Engineer: Which surface does this 69-residue minibinder cover on its target, a DUF4242 domain-containing protein from Cyanobacteriota?

Target: MVHVVIEATYNPPLNDETMEALEKKITPCLKARNLIWIRSLISRDGRRSVCEYKAADTETVREVYRQIGINVKSAWVAEIVSPD

Starting binder: MITIDAANFYDSSEDGDRYYFVLIIEKGDKKILVVVSAPAEAKEVEDEEDILKYPEARKILEKVLKKYE

A model of the two together, with the target as the first chain:
């Protein structure tokens, strides 16, 4: 399992209601492919997300986003650097 | 070549006024994600130029650039 970062875009921008709807749609797709959701970061204007998963590879995460119709800007196996 | 994309984000699982500076840094074949808590006075700061003036972002950027020299 590798740490995958995936950046996506949203038009129209996400809001609380559409984020909740996306969560309901994506959860079974994640389970079906044994993906582990770590964190979803959303831009203040709702137009971008940066999400982190543990997955077999980046293509597995791209397949989930494709299945539910999220536009992917990029996906990569990431190194994470923290303040500490 | 080094590229930096810095922006102000929030965590979808948190309720409240917590914001994070998110930096996506590319150097050579490396792509690095940096997430740091934004200070309270910077909650409204969205522009990359302004974000990179904050020590919270700048210290981590310098650490990344040194590590991958």

Analyst: Mostly strands. The binder's first strand pairs with the target's backbone at Ile42, and its third strand pairs at Glu79 and Val81. Every structure and outcome here is a prediction, with no binding measurements behind it.

Engineer: Start by mutating the binder's tyrosine 10 to phenylalanine, lysine 30 to alanine, leucine 33 to lysine and lysine 63 to glutamate. What happens?

Analyst: The modelled interface deteriorates sharply, and the binder has no reliable placement. Its Leu33 normally rests against target Val5, Val50, Glu52 and Ile80. A charge in that mostly nonpolar patch may be costly, though any of these mutations could contribute.

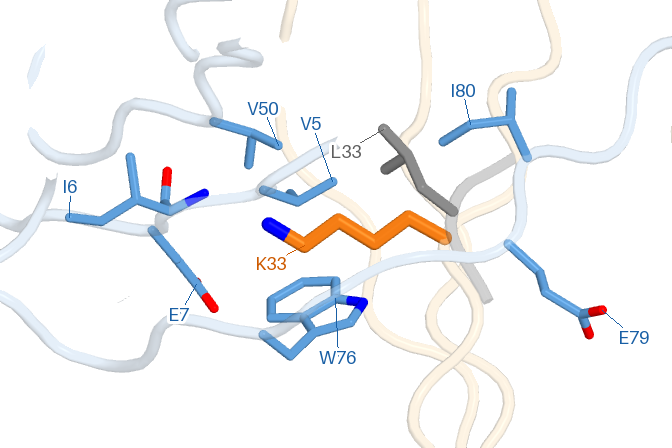
Leucine 33 to lysine, overlaid on the earlier pose, with the old side chain gray, the new one orange and target residues including Val5, Val50 and Ile80 blue. Here and below, any dashes link polar atoms that lie close in one sampled model; the description keeps to bonds found in a majority of the models.

Engineer: And aspartate 11 to glutamine, isoleucine 32 to phenylalanine, leucine 33 to glycine and lysine 63 to proline?

Analyst: A large deterioration follows, leaving the modelled complex uncertain. Glycine strips the leucine side chain from the binder's third strand, while proline may disrupt its second helix where Lys63 meets target Val81 and Ser82.

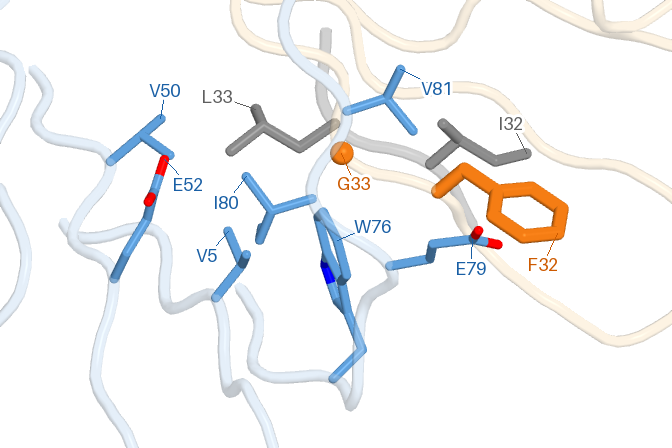
Leucine 33 to glycine and isoleucine 32 to phenylalanine, near target Val5, Glu79 and Val81.

Engineer: What about serine 12 to methionine with isoleucine 24 to tyrosine?

Analyst: The modelled interface deteriorates greatly, with no dependable docking. The binder's loop residue Ser12 hydrogen-bonds to the backbone of target Ser40, and its second-strand Ile24 lies against target Trp76. Both replacements are larger and might crowd those sites.

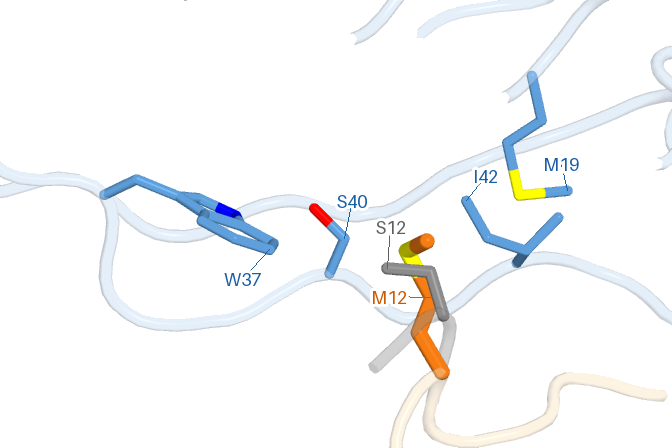
Serine 12 to methionine, near target Trp37, Ser40 and Ile42.

Engineer: Suppose the step is aspartate 11 to phenylalanine, isoleucine 24 to alanine, leucine 33 to threonine and lysine 63 to tyrosine.

Analyst: The predicted deterioration is severe, and the binder's position is unresolved. Alanine offers target Trp76 less surface, and threonine is shorter and more polar than leucine, so lost nonpolar packing is one possible cause.

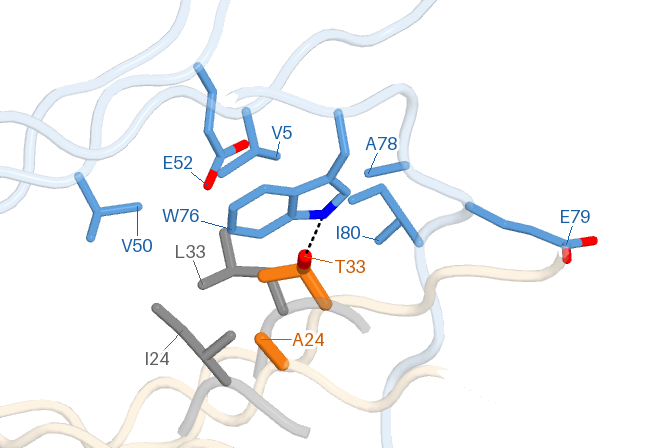
Leucine 33 to threonine and isoleucine 24 to alanine, near target Val5, Val50 and Trp76.

Engineer: How do valine 35 to isoleucine and isoleucine 60 to phenylalanine fare?

Analyst: The modelled interface deteriorates. Binder residue 35 keeps target Leu41 but loses Arg39, while residue 60 still meets target Pro83. Despite a new backbone bond to target Arg44, binder Ile24 leaves target Trp76, and Leu33 leaves target Glu52 and Ile80. The added bulk may shift the binder.

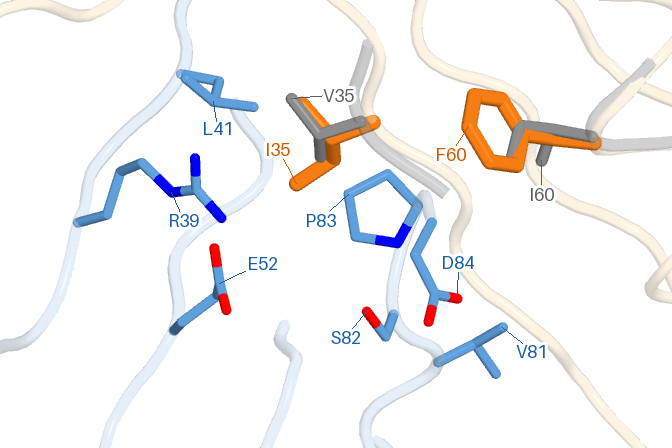
Valine 35 to isoleucine and isoleucine 60 to phenylalanine, near target Arg39, Leu41 and Pro83.

Engineer: And phenylalanine 9 to tyrosine, leucine 33 to histidine, valine 35 to isoleucine and lysine 63 to leucine?

Analyst: The modelled interface deteriorates heavily, with no trustworthy arrangement, so the starting design remains the current lead. Binder Phe9 nestles among target Leu41, Ile42, Ser43, Arg48, Ser49 and Val50. An added hydroxyl there, or polar histidine replacing leucine, could fit poorly.

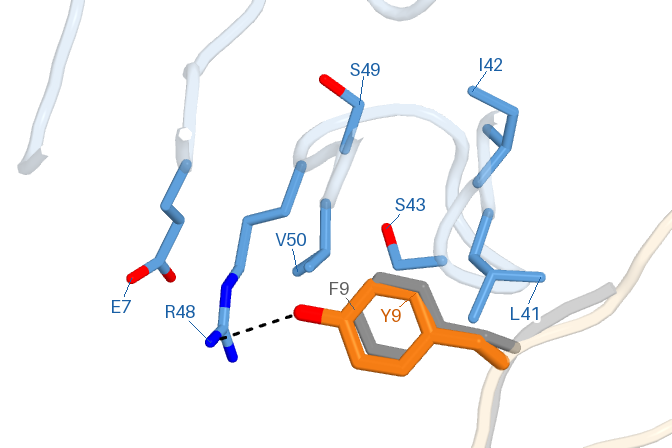
Phenylalanine 9 to tyrosine, near target Leu41, Arg48 and Val50.

Engineer: What comes of methionine 1 to glycine and tyrosine 19 to phenylalanine?

Analyst: The modelled interface improves, and both mutations enter the current lead. Binder residue 1 has no lasting target contact either way. In its loop, Phe19 still leans on target Arg44 but lacks tyrosine's hydrogen bond, and binder Leu33 loses a backbone bond to target Val81. These contacts do not explain the gain.

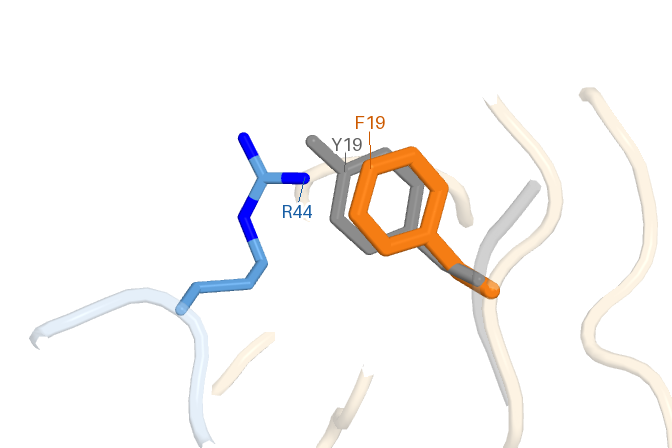
Tyrosine 19 to phenylalanine, beside target Arg44.

Engineer: From there, isoleucine 32 to valine and lysine 63 to tyrosine?

Analyst: The modelled interface holds about level, and neither mutation is kept. Binder positions 32, 63 and 64 all lose their packing against target Val81, and the hydrogen bond to target Ser82 goes too. Those contacts seem dispensable here.

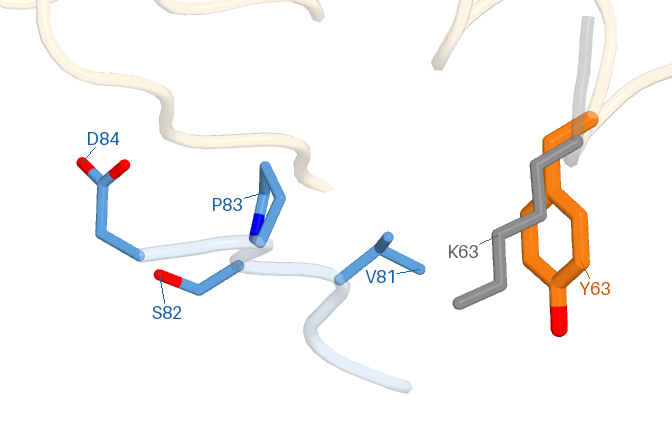
Lysine 63 to tyrosine, near target Val81, Ser82 and Asp84.

Engineer: What about asparagine 8 to tyrosine with leucine 33 to isoleucine?

Analyst: A steep deterioration is predicted, without a reliable bound structure. In the current lead, Asn8 touches target Arg44, and Leu33 touches target Val5, Val50 and Glu52. Isoleucine branches nearer the backbone, which may matter, but the bulky tyrosine could also be responsible.

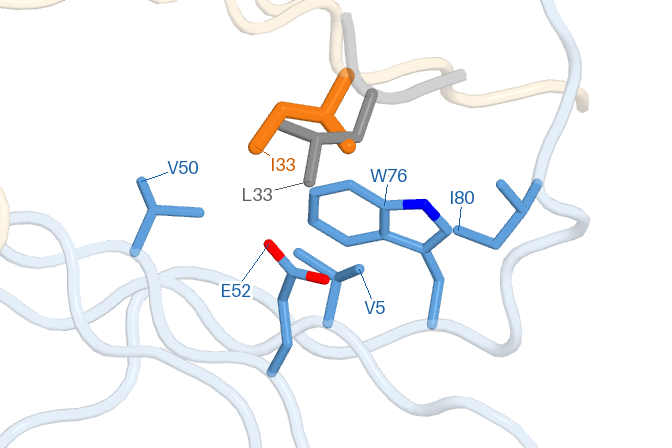
Leucine 33 to isoleucine, near target Val5, Val50 and Glu52.

Engineer: And asparagine 8 to glutamine, aspartate 11 to threonine, leucine 33 to valine and glutamate 44 to tryptophan?

Analyst: Again the modelled interface deteriorates greatly, and placement is uncertain. Valine may fall short of the patch leucine reaches, and replacing binder Asp11 could disturb its contacts with target Arg39 and Leu41.

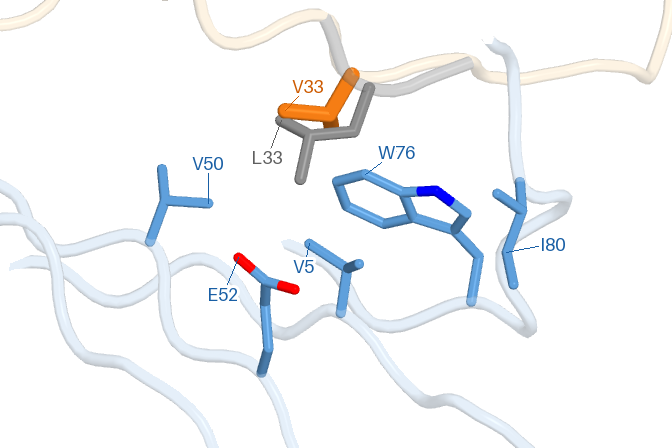
Leucine 33 to valine, near target Val5, Val50 and Glu52.

Engineer: Take tyrosine 10 to tryptophan, phenylalanine 19 to tyrosine, leucine 33 to isoleucine and glutamate 44 to glutamine.

Analyst: This step brings a large deterioration in the modelled interface. Binder Trp10 keeps its backbone bond to target Ile42 but loses target Ser43 and Arg44. Binder Ile33 trades target Glu52 for Trp76, and packing elsewhere on target Arg39 and Pro83 thins. A new hydrogen bond from binder Gln44 to target Arg44 apparently cannot compensate.

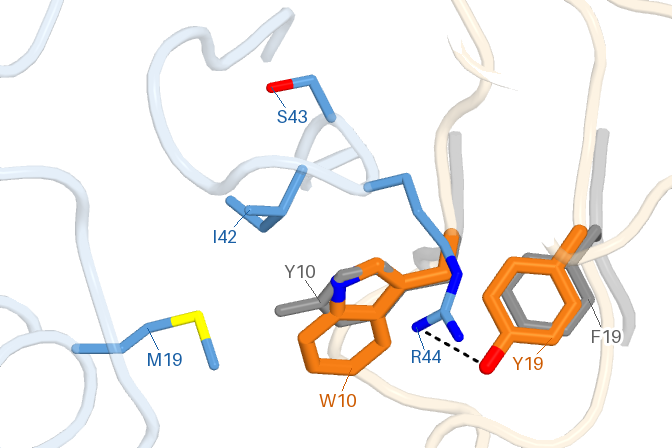
Tyrosine 10 to tryptophan and phenylalanine 19 to tyrosine, near target Met19, Ile42 and Arg44.

Engineer: How about phenylalanine 19 to glycine, lysine 30 to arginine, lysine 43 to glutamate and isoleucine 60 to leucine?

Analyst: The modelled interface improves, and all four join the current lead. Binder Arg30 forms a salt bridge with target Glu79, which lysine only grazes. Binder Leu60 meets target Ser82 and Pro83 instead of Val81 and Pro83. Although binder Gly19 hardly reaches target Arg44, the binder's Gly16 and Arg18 backbones now hydrogen-bond to that arginine, perhaps because removing the ring frees the loop. Binder Glu43 keeps its backbone bond there, while Glu46 loses its salt bridge. No single mutation can take the credit.

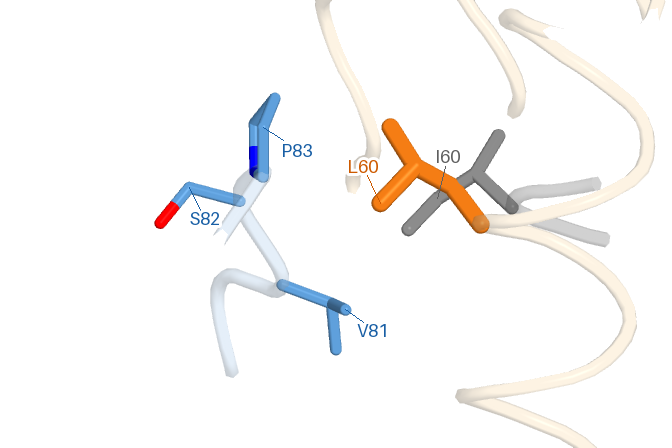
Isoleucine 60 to leucine, near target Val81, Ser82 and Pro83.

Engineer: Then alanine 7 to valine, tyrosine 10 to histidine, isoleucine 24 to lysine and leucine 60 to lysine?

Analyst: The modelled interface deteriorates sharply. Binder His10 holds target Ile42 but gives up Met19 and Ser43, suggesting the smaller ring covers too little. The new lysines still touch target Trp76 and Pro83, though they bring charge to those largely nonpolar contacts.

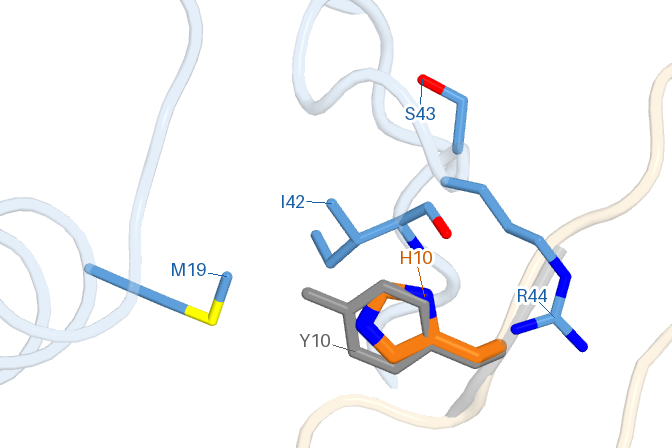
Tyrosine 10 to histidine, near target Met19, Ile42 and Ser43.

Engineer: What do alanine 7 to leucine and arginine 30 to leucine do?

Analyst: With that pair, the modelled interface deteriorates. Binder Leu7 gains packing against target Arg48, but Leu30 cannot form the salt bridge to target Glu79. Losing that charge pair may outweigh the gain.

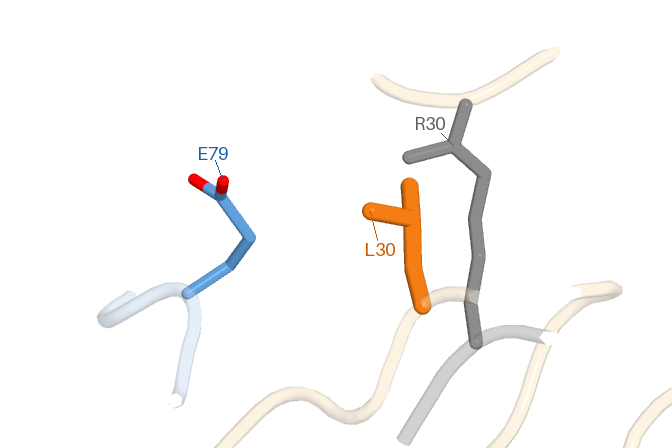
Arginine 30 to leucine, beside target Glu79.

Engineer: And phenylalanine 9 to isoleucine, arginine 30 to glutamate, isoleucine 32 to threonine and glutamate 46 to valine?

Analyst: The predicted deterioration is large. Binder Ile9 abandons phenylalanine's broad site for target Arg44, and binder Tyr10 loses its backbone bond to target Ile42, suggesting the first strand slips. Binder Glu30 makes no lasting contact, possibly repelled by target Glu79.

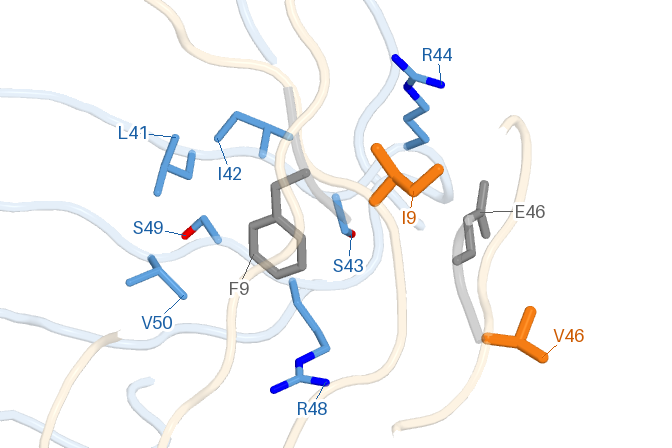
Phenylalanine 9 to isoleucine and glutamate 46 to valine, near target Leu41, Arg44 and Val50.

Engineer: What about tyrosine 20 to tryptophan, leucine 33 to methionine, glutamate 46 to proline and tyrosine 68 to phenylalanine?

Analyst: The modelled interface deteriorates severely. Binder Trp20 still touches target Leu41, but Met33 lacks leucine's backbone bonds to target Glu79 and Val81. Binder Phe68 has no hydroxyl to bond with target Glu79, and Pro46 loses target Arg44. Several anchors seem to loosen together.

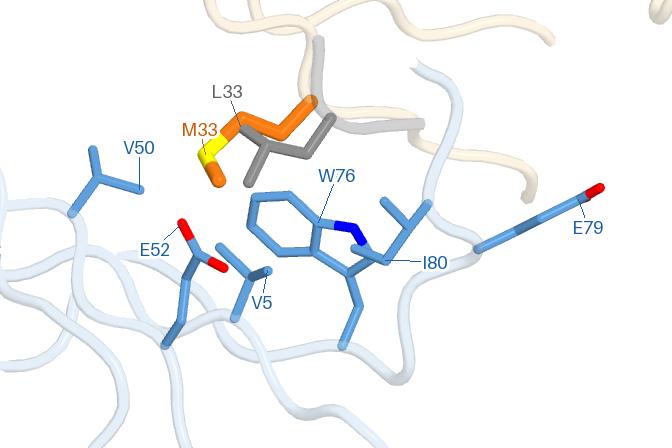
Leucine 33 to methionine, near target Val5, Val50 and Glu79.

Engineer: Which design comes out best overall?

Analyst: The one carrying methionine 1 to glycine, tyrosine 19 to glycine by way of phenylalanine, lysine 30 to arginine, lysine 43 to glutamate and isoleucine 60 to leucine. Its modelled interface improves on the start and is confidently predicted.

Final binder: GITIDAANFYDSSEDGDRGYFVLIIEKGDRKILVVVSAPAEAEEVEDEEDILKYPEARKLLEKVLKKYE

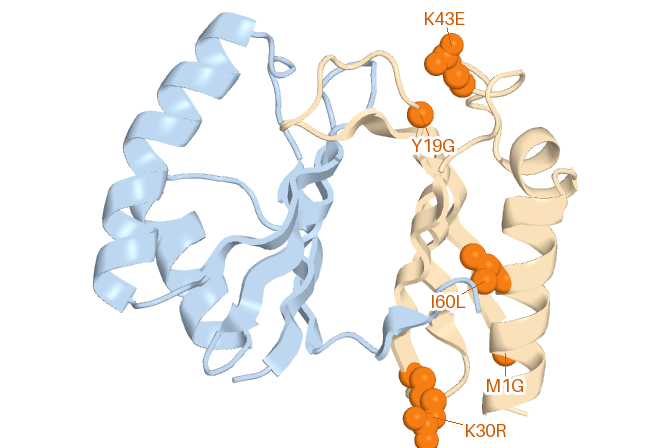
The whole final complex, with the target pale blue, the binder pale orange and side chains that differ from the start as orange spheres.

Engineer: So what does this target want from a binder?

Analyst: The predictions favor two strands anchored by backbone pairing. On the binder's first, they favor aromatic Phe9 over target Leu41 and Val50, and Tyr10 against target Met19 and Ile42. On its third, they favor nonpolar Leu33 against target Val5 and Ile80, with positive Arg30 facing target Glu79. Support comes from the binder's small Ser12 at target Ser40, nonpolar Ile24 on target Trp76, the Tyr68 hydroxyl at target Glu79, and loop backbone around target Arg44.

They disfavor replacing binder Phe9, Tyr10, Ile24 or Leu33, even with similar residues, and removing the positive charge at binder position 30. Those mutations always come with others, so each preference is an inference. The predictions are more tolerant at binder position 19, where the ring can go altogether.